# Fitting an antibody Fv to a proline-rich surface

How does an antibody grip a surface built largely from loops, where prolines offer flat nonpolar faces, glycines leave backbone exposed, and charges of both signs lie nearby? That is the problem posed by this site on UPF0235 protein CVT80_05070, from Alphaproteobacteria.

Target sequence: MAARPRVSAEFDPAPFLDGTPFAVRATPRAGAEALRCEPGPPPVLHVRVTAPPDAGRANAAVVALLARALGVPKTRLELLRGGSGRDKLFRVRP

Starting Fv: VH: QVQLVQSGAEVKKPGASVKVSCKAFGYTFTKHVIHWVRQAPGQGLEWVGWINPKNGNTNYAQKFQGRVTMTRDTSISTAYMELSRLRSDDTAVYYCARLHFVRSSLDIWGQGTMVTVSS VL: DIQMTQSPSSVSASVGDRVTIACRASESVDVYLNWYQQRPGKAPQLLIYAADRLHSGVPSRFSGSGSGTDFTLTINSLQPEDFATYYCQQAYTTPLTFGGGTKLEIK

Predicted starting complex, target first:
């Protein structure tokens, strides 16, 4: 039975919404979409997407998943660094 | 008001143990990690370790491994640090501080607990 | 472990002066660099987090800059209450390490 997309019920998006940069580790070509927060310091959002690893498609899937998990429009998400790598830095514009 | 309130000053002999408490007010205790930092007289800040109040997991600086134990009681929003086999060079002010989860900064500090180790 | 080196170890300045304090990490800490102020006999207080973001209630005369290994705290118009010791601190990995401090004294 295939795994369902997972965002922990305990995940609290509110602290991520104030413009503070936060780390994301992306895993493309995963069996299911998921988000897990590694507490840190610094905290790292581990994001699994089903999209292939090419930067354009993977980045779009990561942005879509982050927007859904954080409860914000995609246009508030800003990729600060790591466009072609698995380690990315984002912020949510206030 | 968000604050951390620590137990009072202690005077100990070498070889004894000390347990310092740190009570949290005004925020959800389990949402942020508590760090312990000490400062010897006239010296800088030295990290001792942290405890995650949600699950009780800890991480200690190597120099304190085997001598420090950090615990918490979530029912009273209190963290504890116990340091055993005390030596004179453990004389310091011991602070608890909250690490803000996302900002990764020690944004709330306790007032400090002076621990004096002398014969 | 990431060593944090502050310079200068002390600085003497007058009210109204601009003061700059440097902090260097032995390896990259990205933007995860904090600045604290400690007045004599008091606990440290957070000034700057994430290299350049002011903590709530901190006056705008304080600013931070840098990323990677080199960071700077600047006080643009020194006030009497700013005479204190300042510490940088990396929050990139445990153990969390502090700079040695910079004591800011009145000239």
């Amino acid at each position: 039975m295939a795994a369902r997309p997972r965002v922990s019920a305990e995940f609290d998006p509110a602290p991520f919404l104030d413009g503070t940069p936060f780390a994301v580790r992306a895993t493309p070509r995963a069996g299911a979409e998921a988000l897990r927060c590694e507490p840190g310091p610094p905290p790292v959002l581990h994001v699994r997407v089903t999209a292939p690893p090419d930067a354009g498609r993977a980045n779009a899937a990561v942005v879509a998943l982050l927007a859904r998990a954080l409860g914000v429009p995609k246009t508030r998400l800003e990729l600060l660094r790591g466009g072609s790598g698995r380690d990315k830095l984002f912020r949510v514009r206030p | 008001q968000v604050q951390l309130v620590q137990s009072g000053a202690e005077v100990k002999k070498p070889g004894a143990s000390v347990k310092v408490s740190c009570k949290a007010f005004g925020y959800t205790f389990t949402k942020h990690v508590i760090h312990w930092v000490r400062q010897a007289p006239g010296q800088g800040l030295e990290w001792v370790g942290w405890i995650n109040p949600k699950n009780g997991n800890t991480n200690y600086a190597q120099k304190f491994q085997g001598r420090v134990t950090m615990t918490r009681d979530t029912s009273i929003s209190t963290a504890y640090m116990e340091l055993s086999r005390l030596r004179s060079d453990d004389t310091a002010v011991y602070y608890c501080a909250r690490l803000h989860f996302v900002r990764s900064s020690l944004d709330i500090w306790g007032q400090g607990t002076m621990v004096t180790v002398s014969s | 472990d990431i060593q944090m080196t502050q310079s200068p170890s002390s600085v003497s300045a007058s009210v109204g002066d601009r003061v700059t304090i440097a902090c260097r990490a032995s390896e990259s800490v990205d933007v995860y660099l904090n600045w604290y102020q400690q007045r004599p006999g008091k606990a440290p207080q957070l000034l700057i987090y994430a290299a350049d973001r002011l903590h709530s209630g901190v006056p705008s005369r304080f600013s931070g800059s840098g990323s990677g290994t080199d960071f700077t705290l600047t006080i643009n118009s020194l006030q009497p209450e700013d005479f204190a010791t300042y510490y940088c601190q990396q929050a990139y990995t445990t153990p969390l390490t502090f700079g040695g401090g910079t004591k800011l004294e009145i000239k």

All structures and outcomes here are computed predictions, and real binding may differ. HC and LC mark the binder's heavy and light chains, and numbering runs sequentially along each chain. Each trial mutates the working design, the best so far.

## LC R53→D

Problem: LC R53 in CDR-L2 rests against target P21, near the like charge of target R91. How is binding affected by R53→D?

Solution: Negatively, the prediction says. No reliable pose emerges. Reversing the charge looks attractive, but arginine's long side chain may supply packing that aspartate cannot.

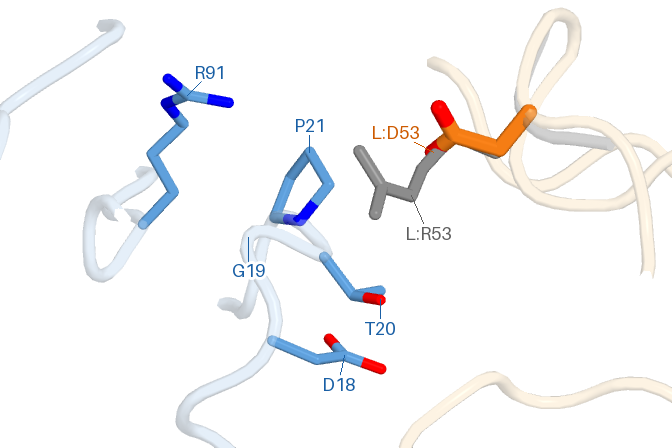
LC R53→D laid onto the earlier pose, with the old side chain gray, the new one orange, and target residues including P21 and R91 blue. Only one of the repeated predictions is pictured each time, with dashes for its possible hydrogen bonds; a bond that most other predictions lack is treated as absent in the text.

## LC T94→H

Problem: LC T94 in CDR-L3 has no steady target contact. Would T94→H hurt the binder's grip?

Solution: Yes, it is predicted to weaken binding. The variant's placement is uncertain, and the contacts do not explain the loss.

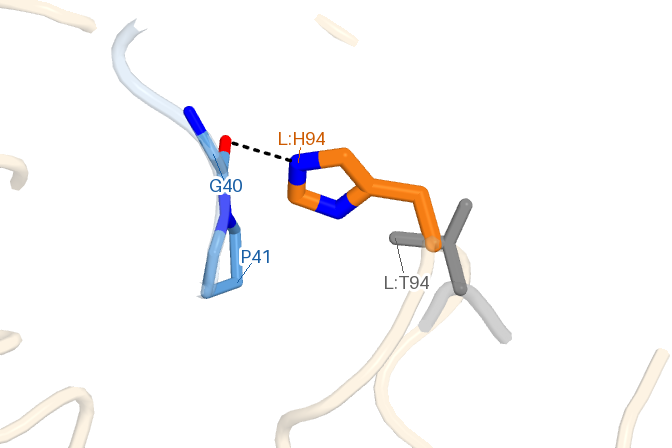
LC T94→H with target G40 and P41.

## HC S104→F

Problem: HC S104 in CDR-H3 grazes target P41, P42 and P43. Relative to the working design, would S104→F be expected to raise or lower binding?

Solution: Lower it, most likely. The complex cannot be modelled confidently; perhaps the ring is too bulky beside these rigid prolines.

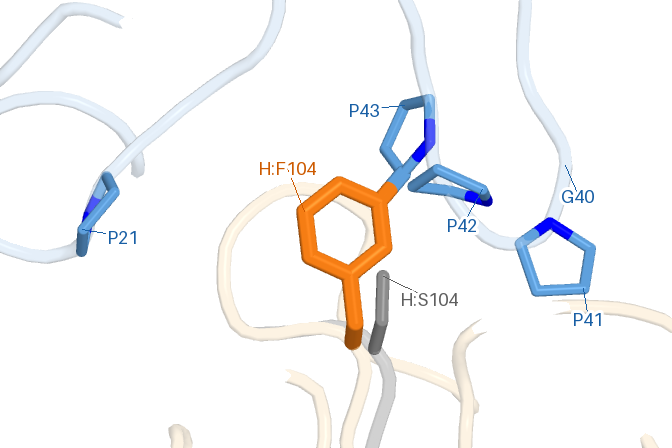
HC S104→F with target P41, P42 and P43.

## HC R103→G

Problem: HC R103 in CDR-H3 forms a salt bridge with target D18. Summarise the binding consequence of R103→G.

Solution: Reduced predicted binding, with no dependable pose. Glycine cannot make the salt bridge, which probably accounts for the loss.

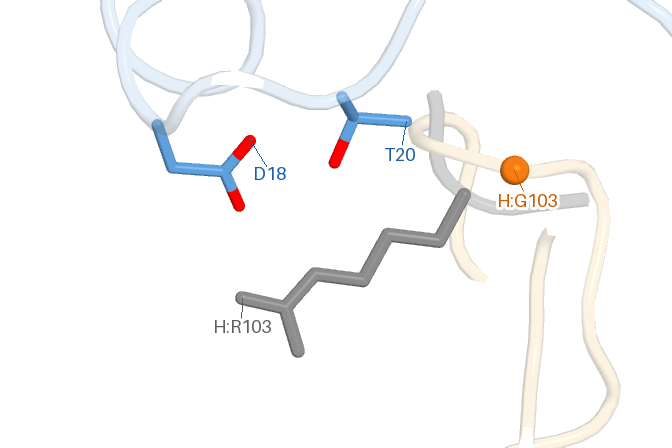
HC R103→G laid onto the earlier pose, with target D18 and T20.

## LC Y92→K

Problem: LC Y92 in CDR-L3 only brushes target P41 and P42. How does binding respond to Y92→K?

Solution: Positively, by prediction, so the mutation is carried forward. Lysine touches those prolines just as lightly, but HC S104 now settles against target P42. The benefit may therefore be indirect.

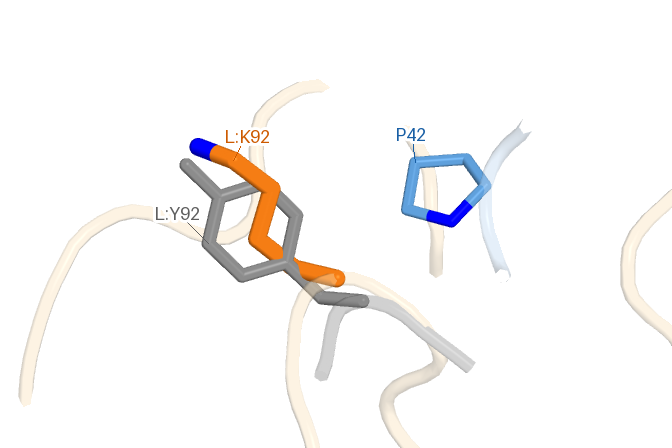
LC Y92→K with target P42.

## HC V102→Y

Problem: HC V102 in CDR-H3 nestles against target P15, F16 and T20. Would V102→Y loosen the binder's hold?

Solution: Yes, predicted binding weakens greatly. No trustworthy pose results. A space that suits compact valine is probably too tight for tyrosine.

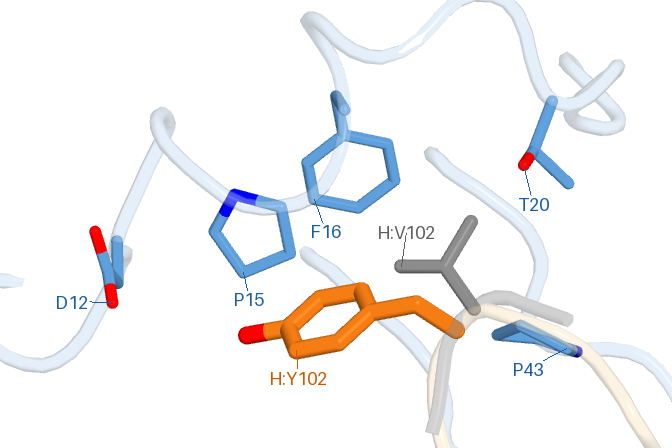
HC V102→Y with target P15, F16 and T20.

## LC Y32→I

Problem: LC Y32 in CDR-L1 lies against target P42. Should we expect Y32→I to raise or lower binding?

Solution: Lower it, most likely. Isoleucine still meets target P42, so the contacts alone give no reason. A branched side chain may match proline's face less well than an aromatic ring does.

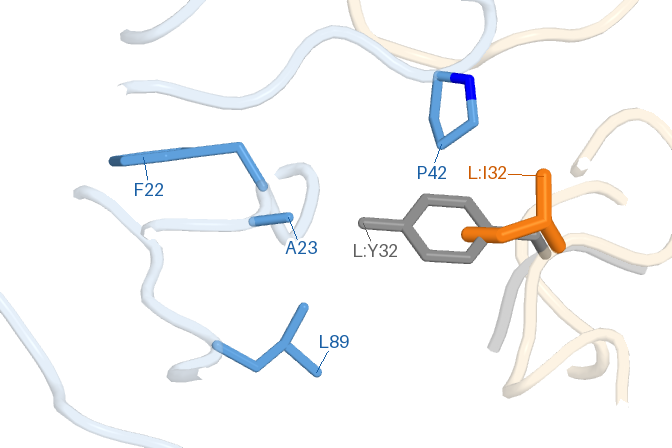
LC Y32→I with target P42 and L89.

## LC Y49→H

Problem: LC Y49, a framework residue, leans on target T20. Sum up what Y49→H does to binding.

Solution: Predicted binding is essentially unaltered, and tyrosine stays. Histidine hydrogen-bonds to target T20, while HC S104 loses its packing against target P42. Gain and loss may cancel.

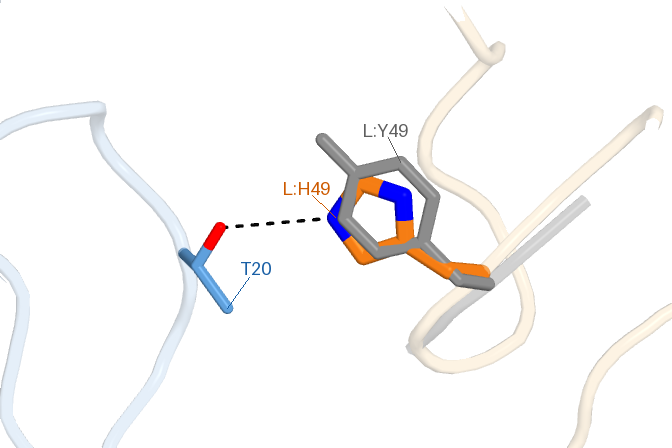
LC Y49→H with target T20.

## LC Y32→F

Problem: Return to LC Y32, resting on target P42. How is binding affected by Y32→F, which removes only the hydroxyl?

Solution: Very positively, in the prediction, and the mutation joins the working design. Phenylalanine keeps target P42 and adds target L89, while LC L96 gains contact with target P41. Without a polar tip, the ring can plausibly sit more snugly among nonpolar neighbours.

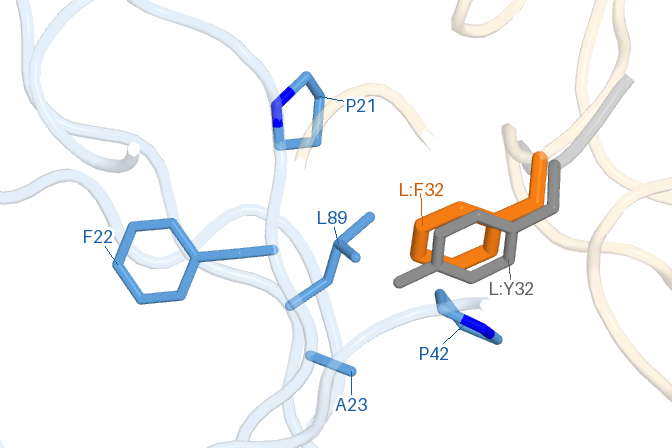
LC Y32→F with target P21, P42 and L89.

## LC F32→G

Problem: LC F32 now spans target P42 and L89. Would F32→G hurt the grip?

Solution: Yes, modelled binding falls sharply, and the pose becomes uncertain. Glycine leaves nothing to fill that space. Taken together, the variants here suggest a preference for a side chain that is both aromatic and nonpolar.

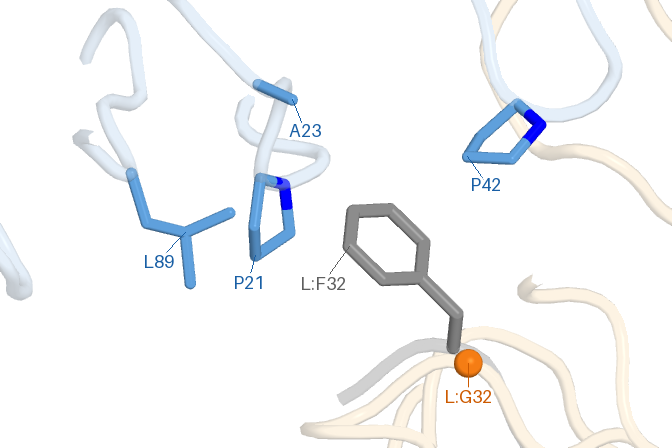
LC F32→G with target P42 and L89.

## HC V33→Q

Problem: HC V33 in CDR-H1 makes no consistent contact with the target. Relative to the working design, would V33→Q be expected to raise or lower binding?

Solution: Raise it, most likely, and the mutation is kept. Glutamine hydrogen-bonds to the backbone of target G40. Its length and amide probably explain the gain, since valine's side chain is short and cannot hydrogen-bond.

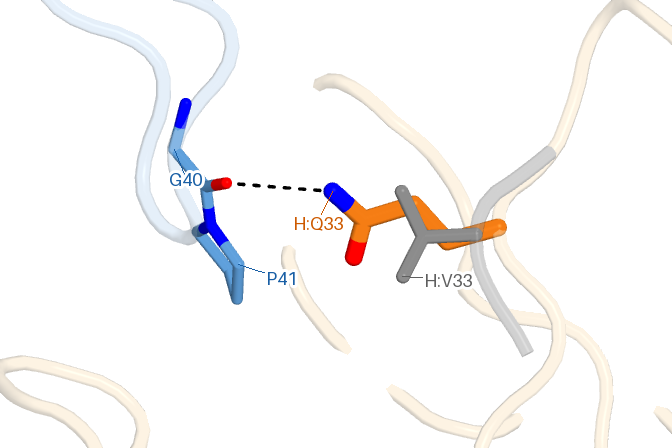
HC V33→Q with target G40 and P41.

## HC R103→N

Problem: HC R103 pairs with target D18 and by now also lies along target T20. Summarise the consequence of R103→N.

Solution: Greatly reduced predicted binding. Asparagine loses the salt bridge and merely skims target T20. HC H35 picks up target P41, but HC F101, HC S104 and LC V31 lose their packing with target P43, P42 and L89, respectively. Arginine's charge and reach seem to steady the wider interface.

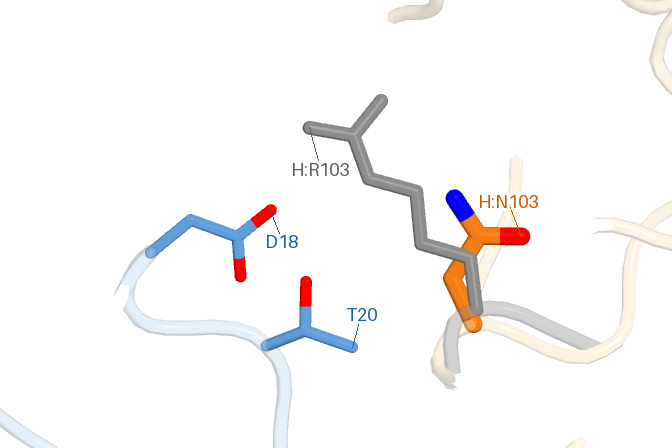
HC R103→N with target D18 and T20.

## HC S104→M

Problem: HC S104 sits against target P42 in the working design. How is binding affected by S104→M?

Solution: Very negatively, as computed. Methionine contacts target P41, P42 and P43, HC Q33 gains packing with target P41, and HC K54 forms a salt bridge with target E10. Yet LC V31, F32 and L96 lose target L89, P42 and P41, respectively. Bulk here may wedge the target away from the light chain, costing more than the new contacts repay.

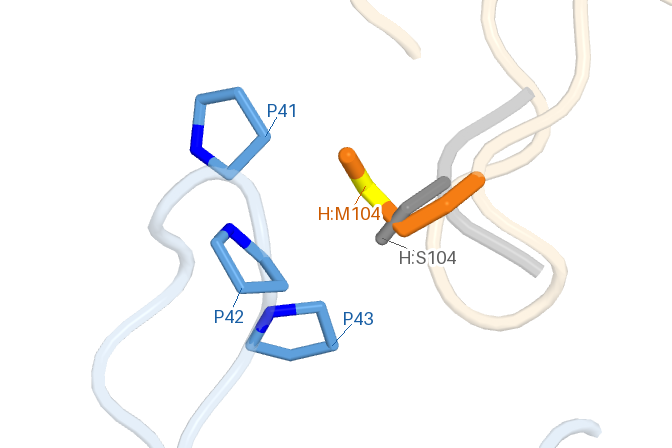
HC S104→M with target P41, P42 and P43.

## LC T94→K

Problem: LC T94 still lacks a steady partner on the target. Would T94→K weaken the binder's hold?

Solution: No, binding is expected to hold steady, and threonine stays. Lysine finds no lasting contact either. Why histidine fares worse in the earlier design remains unclear.

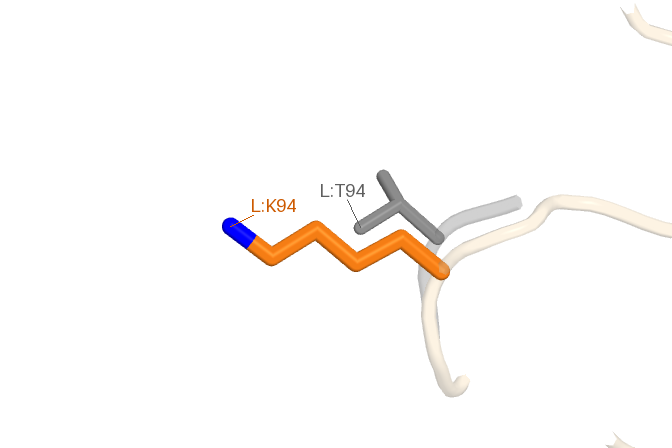
LC T94→K, with no target residue close enough to draw.

## HC V102→E

Problem: HC V102 remains against target P15, F16 and T20. Would you expect V102→E to raise or lower binding?

Solution: Lower it, the prediction indicates. Glutamate keeps only target P15 from that patch and approaches the negative charge of target D18. Lost packing and repulsion probably both contribute.

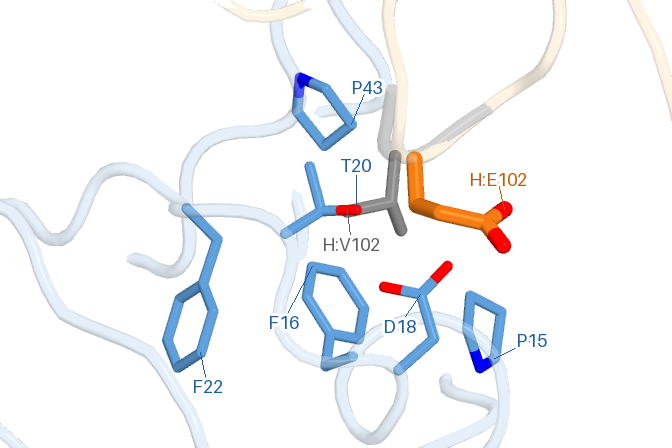
HC V102→E with target P15, F16, D18 and T20.

## The design with LC Y92→K / LC Y32→F / HC V33→Q

The best design overall carries these three mutations and is predicted to bind far better than the start, with a confidently modelled interface.

Final Fv: VH: QVQLVQSGAEVKKPGASVKVSCKAFGYTFTKHQIHWVRQAPGQGLEWVGWINPKNGNTNYAQKFQGRVTMTRDTSISTAYMELSRLRSDDTAVYYCARLHFVRSSLDIWGQGTMVTVSS VL: DIQMTQSPSSVSASVGDRVTIACRASESVDVFLNWYQQRPGKAPQLLIYAADRLHSGVPSRFSGSGSGTDFTLTINSLQPEDFATYYCQQAKTTPLTFGGGTKLEIK

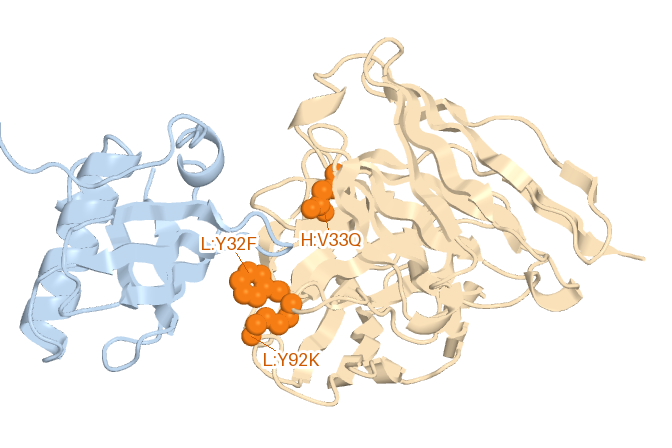
The whole final complex, with the target pale blue, the binder pale orange, and side chains that differ from the start as orange spheres.

What, then, does this target want? The predictions favor closely fitted nonpolar side chains. Phenylalanine at LC 32 spans target P42 and L89, and compact valine at HC 102 fits target P15, F16 and T20. Other packing, untested by mutation, comes from HC F101 on target F16, P39 and P43, HC L99 and LC L96 on target P41, and LC V31 on target P21 and L89.

Among polar residues, they favor arginine at HC 103 for target D18, glutamine at HC 33 for the target G40 backbone, and lysine at LC 92 despite its faint contact. LC D30 pairs with target R81. LC R53, which in the final design meets target T20 and hydrogen-bonds to the target G19 backbone, is preferred to aspartate even with target R91 nearby.

The predictions argue against bulk at HC 104, a large ring or an acid at HC 102, a short neutral residue at HC 103, and giving up the ring at LC 32.